The target is superoxide dismutase: MSFELPALPYEKNALEPHISAETLEYHYGKHHNTYVVNLNNLVKGSEFEGKSLVEIVKTSTGGVFNNAAQVWNHTFYWHCLSPQGGGEPTGAVAEAINKSFGSFAAFKEQFTDAAVKNFGAGWTWLVKKADGSLAIVSTSNAATPLTGADVPLLTVDVWEHAYYIDYRNARPKYLENFWALVNWAFVAENLA

The starting design is a 63-residue minibinder: DLAYEEEMVEEQAANIKDPDERRAFLRLARKLLRKGVTYGMIEFLYVVYPDGEYLKVFEELAR

Co-folded model of the target and the binder:
């Protein structure tokens, strides 16, 4: 059974004006889709044939890992965004953020700073640690907390393909707009 | 990190079926890396300029 490009949770234009339909045409339609195609080609006839995406991410290296991890990362990312997103977290998410970071404002500042300063291409994550506390983790390129003990709660894609059509070199402006889209319901699901 | 970016350029090149295009991609992408262009930017340009059109953009950037 081949892996498939999952459907977007919303229309390609639904994240405007924060992320353009043109960005989704390329980011989802080309970049994410290419990772799926590459993964299928690499898995065919290999020791990974028949294994789940998560199993491949946790056990592979090289090109298989790079493509499998990016398939997983992008699928997770689309659910981190919502046309009805933004605002502040409530309930258990708000409590956990307050406990670990002091306030939502402090968390938002630290997460934004980490994402802006994440050198090159990569991802910045809010994770739950084994002890139940929350932390901010930046990863390079395809790397993902899925390979470790941390539970991913929220991510932002800081590869150029995520923002360059809309924001060019201004990653800080992309991050400013990211906060208007955050799907706090999905974060709550991941925390549970 | 430059060594990792060179590895990513090589992995992308391996997916290019046409041998002439693959060779051009490798030559130009390596030159761009040496000029300080990140792999993430190379990957972005490769995709948004389809059907080999990115090669002209790479040539201009590599000048």
């Amino acid at each position: 059974m081949s892996f498939e490009l999952p459907a977007l949770p919303y229309e390609k234009n639904a994240l405007e004006p924060h992320i353009s339909a043109e960005t989704l045409e390329y980011h989802y339609g080309k970049h994410h889709n290419t990772y799926v195609v590459n993964l299928n080609n690499l898995v065919k006839g290999s020791e990974f044939e028949g294994k789940s995406l998560v199993e491949i991410v946790k056990t592979s290296t090289g090109g298989v890992f790079n493509n499998a991890a990016q398939v997983w990362n992008h699928t997770f990312y689309w659910h981190c965004l919502s046309p009805q997103g933004g605002g502040e977290p409530t309930g258990a998410v708000a409590e956990a953020i307050n406990k670990s970071f002091g306030s939502f404002a402090a968390f938002k500042e630290q997460f934004t700073d980490a994402a802006v300063k994440n050198f090159g291409a990569g991802w910045t994550w809010l994770v739950k640690k084994a002890d139940g506390s929350l932390a901010i983790v930046s990863t390079s390129n395809a790397a993902t907390p899925l390979t470790g003990a941390d539970v991913p709660l929220l991510t932002v894609d800081v590869w150029e393909h995520a923002y360059y059509i809309d924001y060019r070199n201004a990653r800080p402006k992309y991050l400013e707009n990211f906060w208007a889209l955050v799907n706090w319901a999905f974060v709550a699901e991941n925390l549970a | 990190d430059l060594a990792y970016e060179e590895e990513m350029v090589e992995e992308q090149a391996a997916n290019i079926k046409d041998p002439d295009e693959r060779r051009a991609f490798l030559r130009l992408a390596r030159k761009l890396l040496r000029k300080g262009v990140t792999y993430g930017m190379i990957e972005f340009l490769y995709v948004v300029y389809p059907d080999g059109e990115y090669l002209k953009v790479f040539e201009e950037l590599a000048r």

The site combines target helices, bearing Y26, K30, H31, Y35, N66, E160, H161, Y164 and I165, with loops bearing N141 and W159. Binder helix 3 covers most of this aromatic-rich surface, while helix 1 rests against N66 and N141. All structures and outcomes here are computed, and none has been checked by experiment. Each design modifies the incumbent, the best design so far.

## Design 1: E43R, F44L, V48A

Binder E43 hydrogen-bonds to target H31, Y35 and H161; F44 lies against E160, H161, Y164 and I165; and V48 meets Y26. With arginine, leucine and alanine in their places, the design is predicted to bind far worse. No reliable binding mode emerges. Reversing the charge at 43 plausibly breaks its hydrogen bonds, though both smaller side chains may also lose packing.

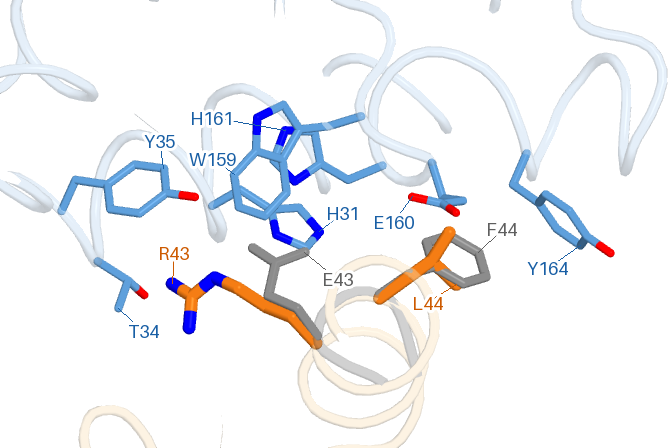
E43R and F44L overlaid on the incumbent's pose near target H31, Y35 and H161, with old side chains gray, new ones orange and target residues blue. These views use one predicted model apiece and draw its polar contacts as dashes; only those that persist from model to model count as bonds in the text.

## Design 2: G40R, M41I

Binder G40 grazes target A121, W159 and E160, and M41 rests on E160 and Y164. The calculation strongly disfavors this pair of substitutions and leaves the binder's position uncertain. Arginine may not fit where glycine sits, and branched isoleucine may pack differently from flexible methionine.

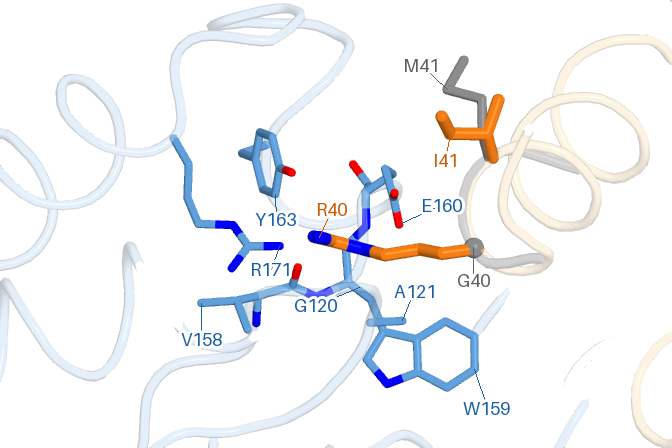
G40R and M41I overlaid on the incumbent's pose, beside target A121, W159 and E160.

## Design 3: E11K, F44Y

Binder E11, which brushes target G63 and N66, reverses its charge, while F44, against H161 and Y164, gains a hydroxyl. The combination is predicted to be very harmful. Its contacts cannot be read reliably, but burying an unpaired hydroxyl is one possible cost, and the lysine may contribute.

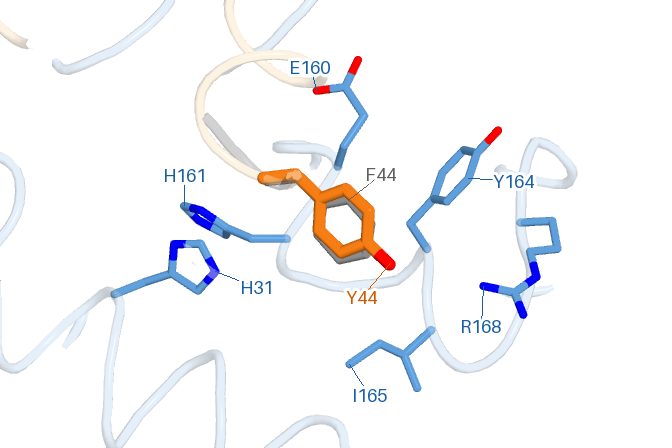
F44Y superimposed on the incumbent's pose among target H161, Y164 and I165.

## Design 4: Y4I, F44L, V47L

Binder Y4 leans on target N141, F44 covers the Y164 patch, and V47 touches K30 and H31. Making both aromatics aliphatic and enlarging the valine gives a design predicted to bind worse. It has no well-defined placement, which suggests that hydrophobicity alone cannot replace the original shapes.

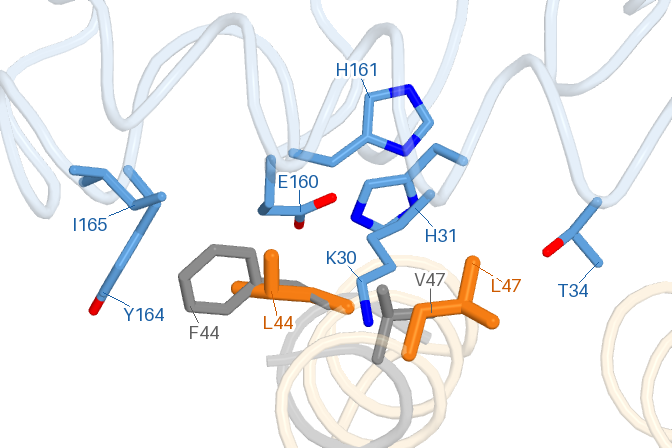
F44L and V47L with target K30, H31, H161 and Y164.

## Design 5: M41W, E43N

Tryptophan replaces binder M41 against target E160 and Y164, and asparagine replaces E43, the partner of H31, Y35 and H161. Predicted binding is much worse, with no dependable pose. Shorter, neutral asparagine probably cannot sustain glutamate's hydrogen bonds, and the indole may crowd its neighbors.

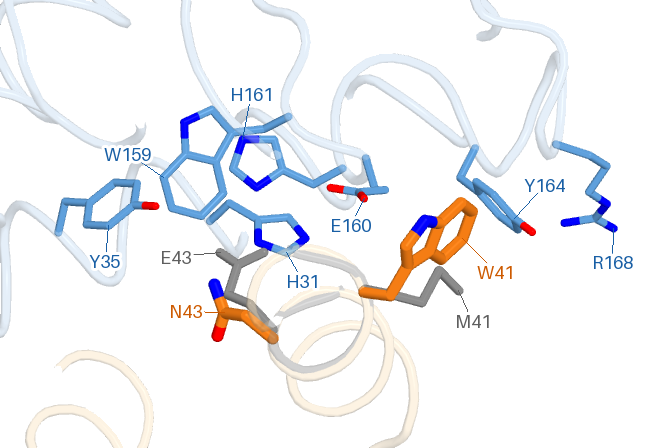
M41W and E43N laid onto the incumbent's pose near target H31, Y35, H161 and Y164.

## Design 6: E11Y, G40R, V47Y

Three binder residues grow: E11 near target G63 and N66, G40 near W159, and V47 against K30 and H31. This set is heavily disfavored by the calculation, and the interface is unresolved. Extra bulk at 40 or 47 could hold helix 3 away from the target.

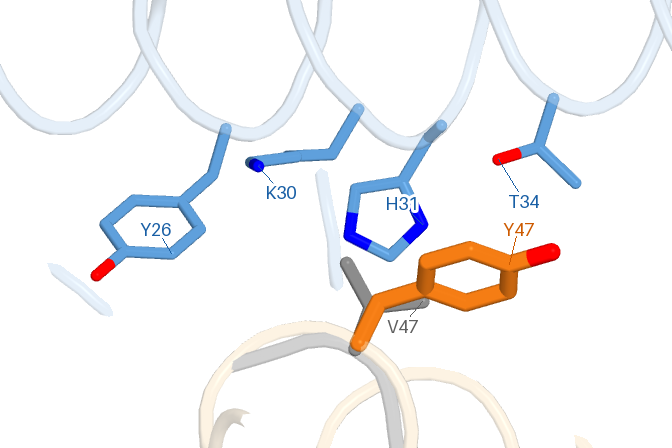
V47Y overlaid on the incumbent's pose beside target Y26, K30, H31 and T34.

## Design 7: G40E, M41E, E60R

Binder G40 and M41, both beside target E160, become glutamates; E60, which has no lasting target contact, becomes arginine. Together the substitutions are predicted to be highly harmful. No trustworthy complex results, perhaps because E160 repels the new carboxylates. Since arginine at 40 also accompanies losses, size may matter there regardless of charge.

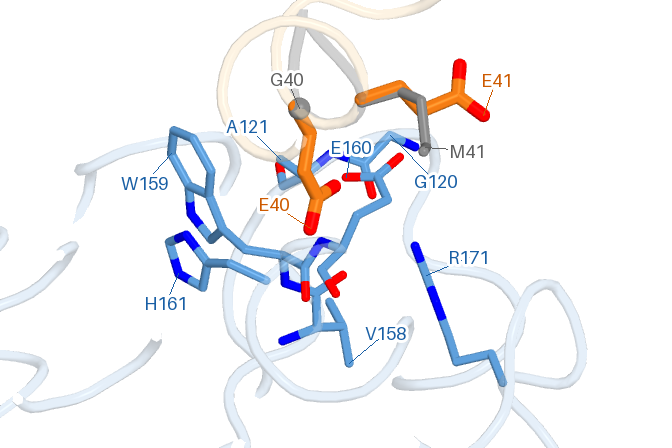
G40E and M41E superimposed on the incumbent's pose near target A121, W159 and E160.

## Design 8: E11Q, V48L

Still on the starting design, binder E11, skimming target G63 and N66, loses its charge, and V48, on Y26, gains a carbon. The result is predicted to bind far better and becomes the incumbent, carrying both substitutions forward.

Q11 lightly touches target G62, G63, N66 and N67, and L48 stays on Y26. Such modest changes do not explain the size of the gain. Leucine may cover the tyrosine ring more fully, and an amide may be easier to bury than a carboxylate, but the two effects are not separated.

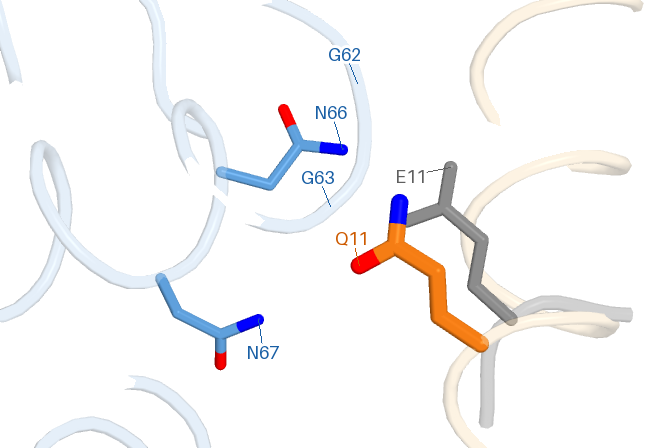
E11Q beside target G62, G63, N66 and N67.

## Design 9: Q11H, F44I

Histidine replaces binder Q11, loosely placed by target N66 and N67, and isoleucine replaces F44 against H161 and Y164. The calculation strongly disfavors the pair and finds no convincing pose. A β-branched side chain probably fits poorly where the flat ring lay, although histidine may share responsibility.

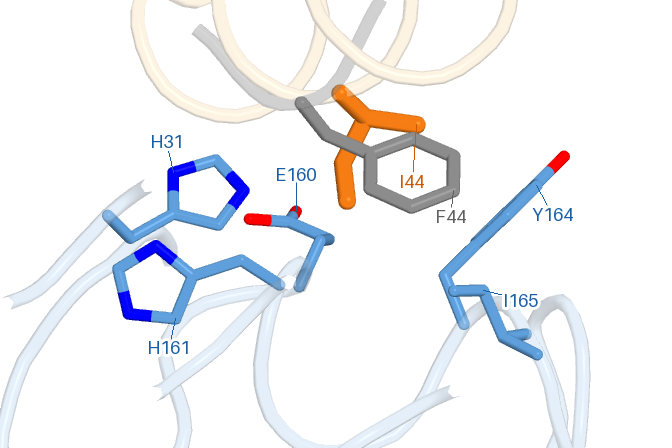
F44I among target H31, E160, H161, Y164 and I165.

## Design 10: E5G, Y49L, E53R

Binder E5 just reaches target N141, while Y49 in a loop and E53 in helix 4 make no persistent contact. These substitutions are predicted to be helpful, and all three pass into the new incumbent.

None of the new residues steadily touches the target. Elsewhere, however, binder Y4 gains packing against target W159, and binder E7 now rests on G62 and hydrogen-bonds to the backbone of G63. Helix 1 may settle differently, or losing negative charge may suit an acidic target; the contacts do not identify the responsible substitution.

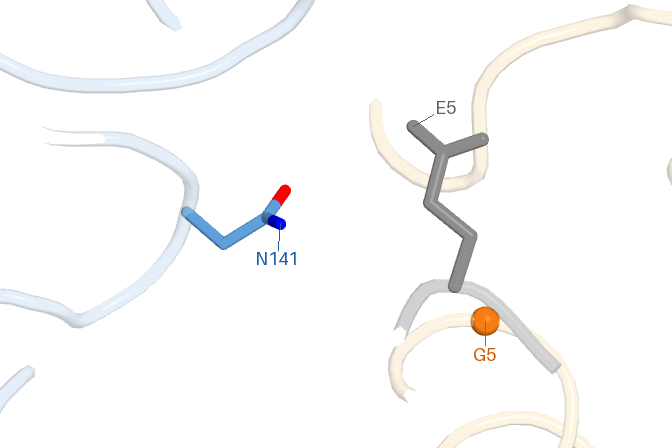
E5G near target N141.

## Design 11: Q11E, L48V, L49Y

In the incumbent, binder Q11 hydrogen-bonds to target N67, L48 spans Y26 and I165, and L49 has no steady partner. With all three returned to their starting identities, the design is predicted to bind much worse.

E11 keeps the bond to N67, and Y49 remains off the interface. V48 retains Y26 but loses I165, while binder V47 picks up Y26. Together with design 8, this suggests that leucine's reach matters, though the charge at 11 and the loop residue may count too.

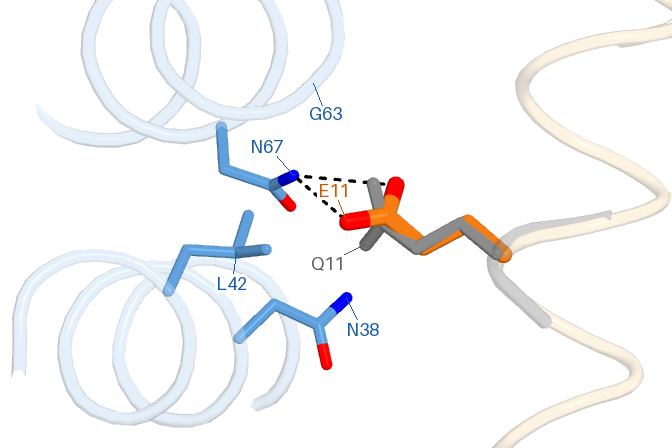
Q11E with target N38, L42, G63 and N67.

## Design 12: M8S, V47A

Binder M8 lies on target N66, and V47 on K30 and H31. Shortening both is predicted to be harmful. S8 has no sustained contact, and A47 only grazes Y26 and H31, so lost packing is the likely cause.

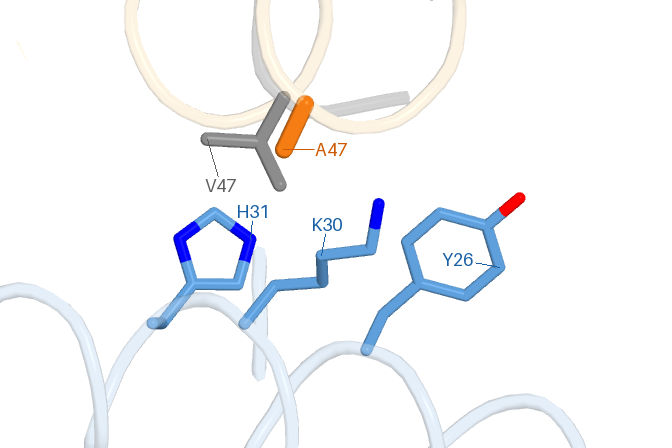
V47A beside target Y26, K30 and H31.

## Design 13: D1H, Q11T, N15T

Binder D1 brushes target N141, while Q11 and N15 hydrogen-bond to target N67 and N38, respectively. Their replacement is disfavored by the calculation. H1 and T11 lack steady contacts, and T15 merely skims N38. Threonine can form hydrogen bonds, but it seems too short to make these, and it is also a poor helix former.

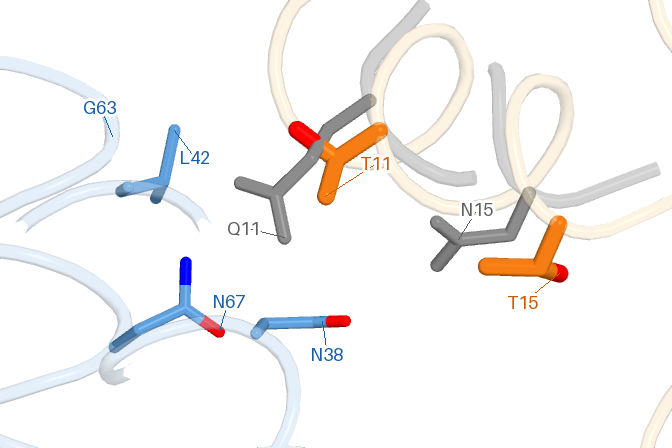
Q11T and N15T facing target N38, L42, G63 and N67.

## Design 14: Y4I, M41W, F44W

Binder Y4, now against target N66, N141 and W159, becomes isoleucine; M41 and F44, which share E160 and Y164, both become tryptophan. Predicted binding falls sharply, and the binder cannot be placed with confidence. Neighboring indoles may overfill the patch, while isoleucine may lack tyrosine's reach.

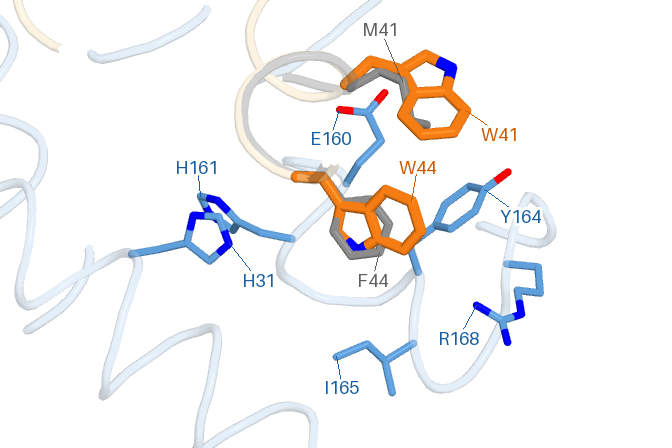
M41W and F44W near target E160, H161, Y164 and I165.

## Design 15: N15H, F44W

Histidine replaces binder N15, the hydrogen-bond partner of target N38, and tryptophan replaces F44 against H161, Y164 and I165. The pair is predicted to be very harmful, leaving no reliable pose. Tryptophan may be too large at 44 even with M41 intact, but disruption of the N38 bond could also contribute.

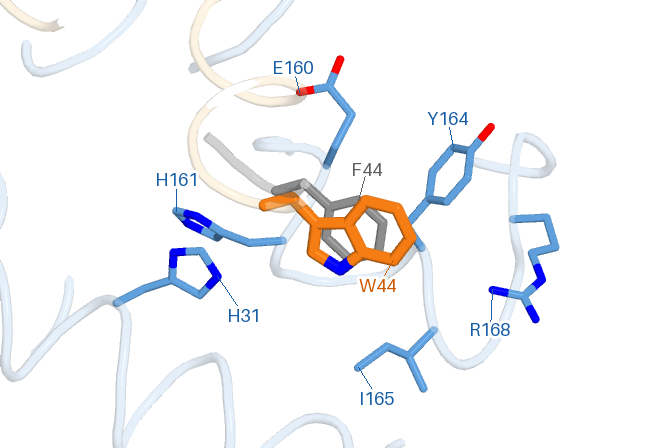
F44W among target H31, H161, Y164 and I165.

## Design 16: Q11M, E43Y, F44L

Binder Q11 bonds to target N67, E43 bonds to H31, Y35 and H161, and F44 covers the adjoining Y164 patch. This design is strongly disfavored by the calculation, and its binding mode is uncertain. Methionine lacks glutamine's amide, tyrosine lacks glutamate's charge and leucine lacks a ring, so both polar and packing interactions probably suffer.

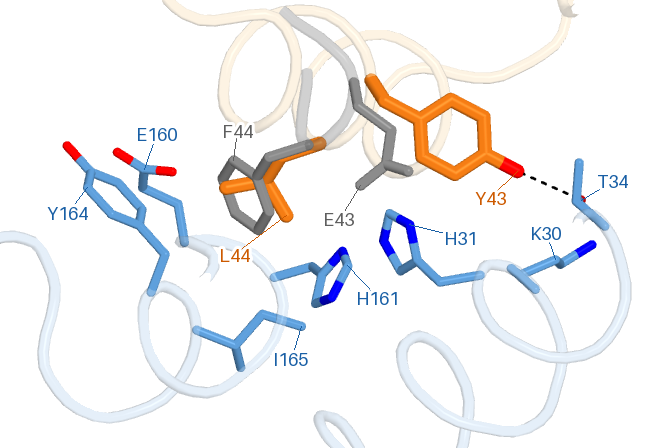
E43Y and F44L with target H31, E160, H161 and Y164.

## What the target wants

The best design is design 10, which carries E5G, E11Q, V48L, Y49L and E53R. It has a confidently modelled interface and is predicted to bind far better than the start.

Its sequence is: DLAYGEEMVEQQAANIKDPDERRAFLRLARKLLRKGVTYGMIEFLYVLLPDGRYLKVFEELAR

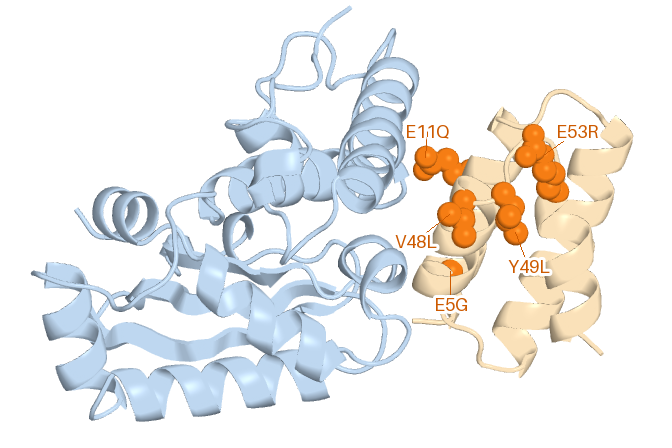
The final complex, with the target pale blue, the binder pale orange and side chains that differ from the start as orange spheres.

The predictions favor a closely fitted helix 3. Glutamate at binder position 43 hydrogen-bonds to target H31, Y35 and H161, and phenylalanine at 44 fits against E160, H161, Y164 and I165. Around them, binder T38 bonds to target E160, Y39 lies on W159, G40 leaves room, and flexible M41 covers E160 and Y164. Valine suits position 47 against K30 and H31, and leucine at 48 reaches both Y26 and I165.

On helix 1, the favored arrangement has an aromatic ring at 4 against target N66, N141 and W159, glutamate at 7 bonded to the G63 backbone, methionine at 8 on N66, and amides at 11 and 15 that reach N67 and N38. Substitutions outside the contact surface can also improve the modelled interface.

The calculation disfavors designs that replace E43 or F44, add a side chain at 40, put bulk, branching or charge at 41, resize V47, or shorten the contacting side chains of helix 1. Because each such substitution is tested alongside others, these preferences are inferences from combinations.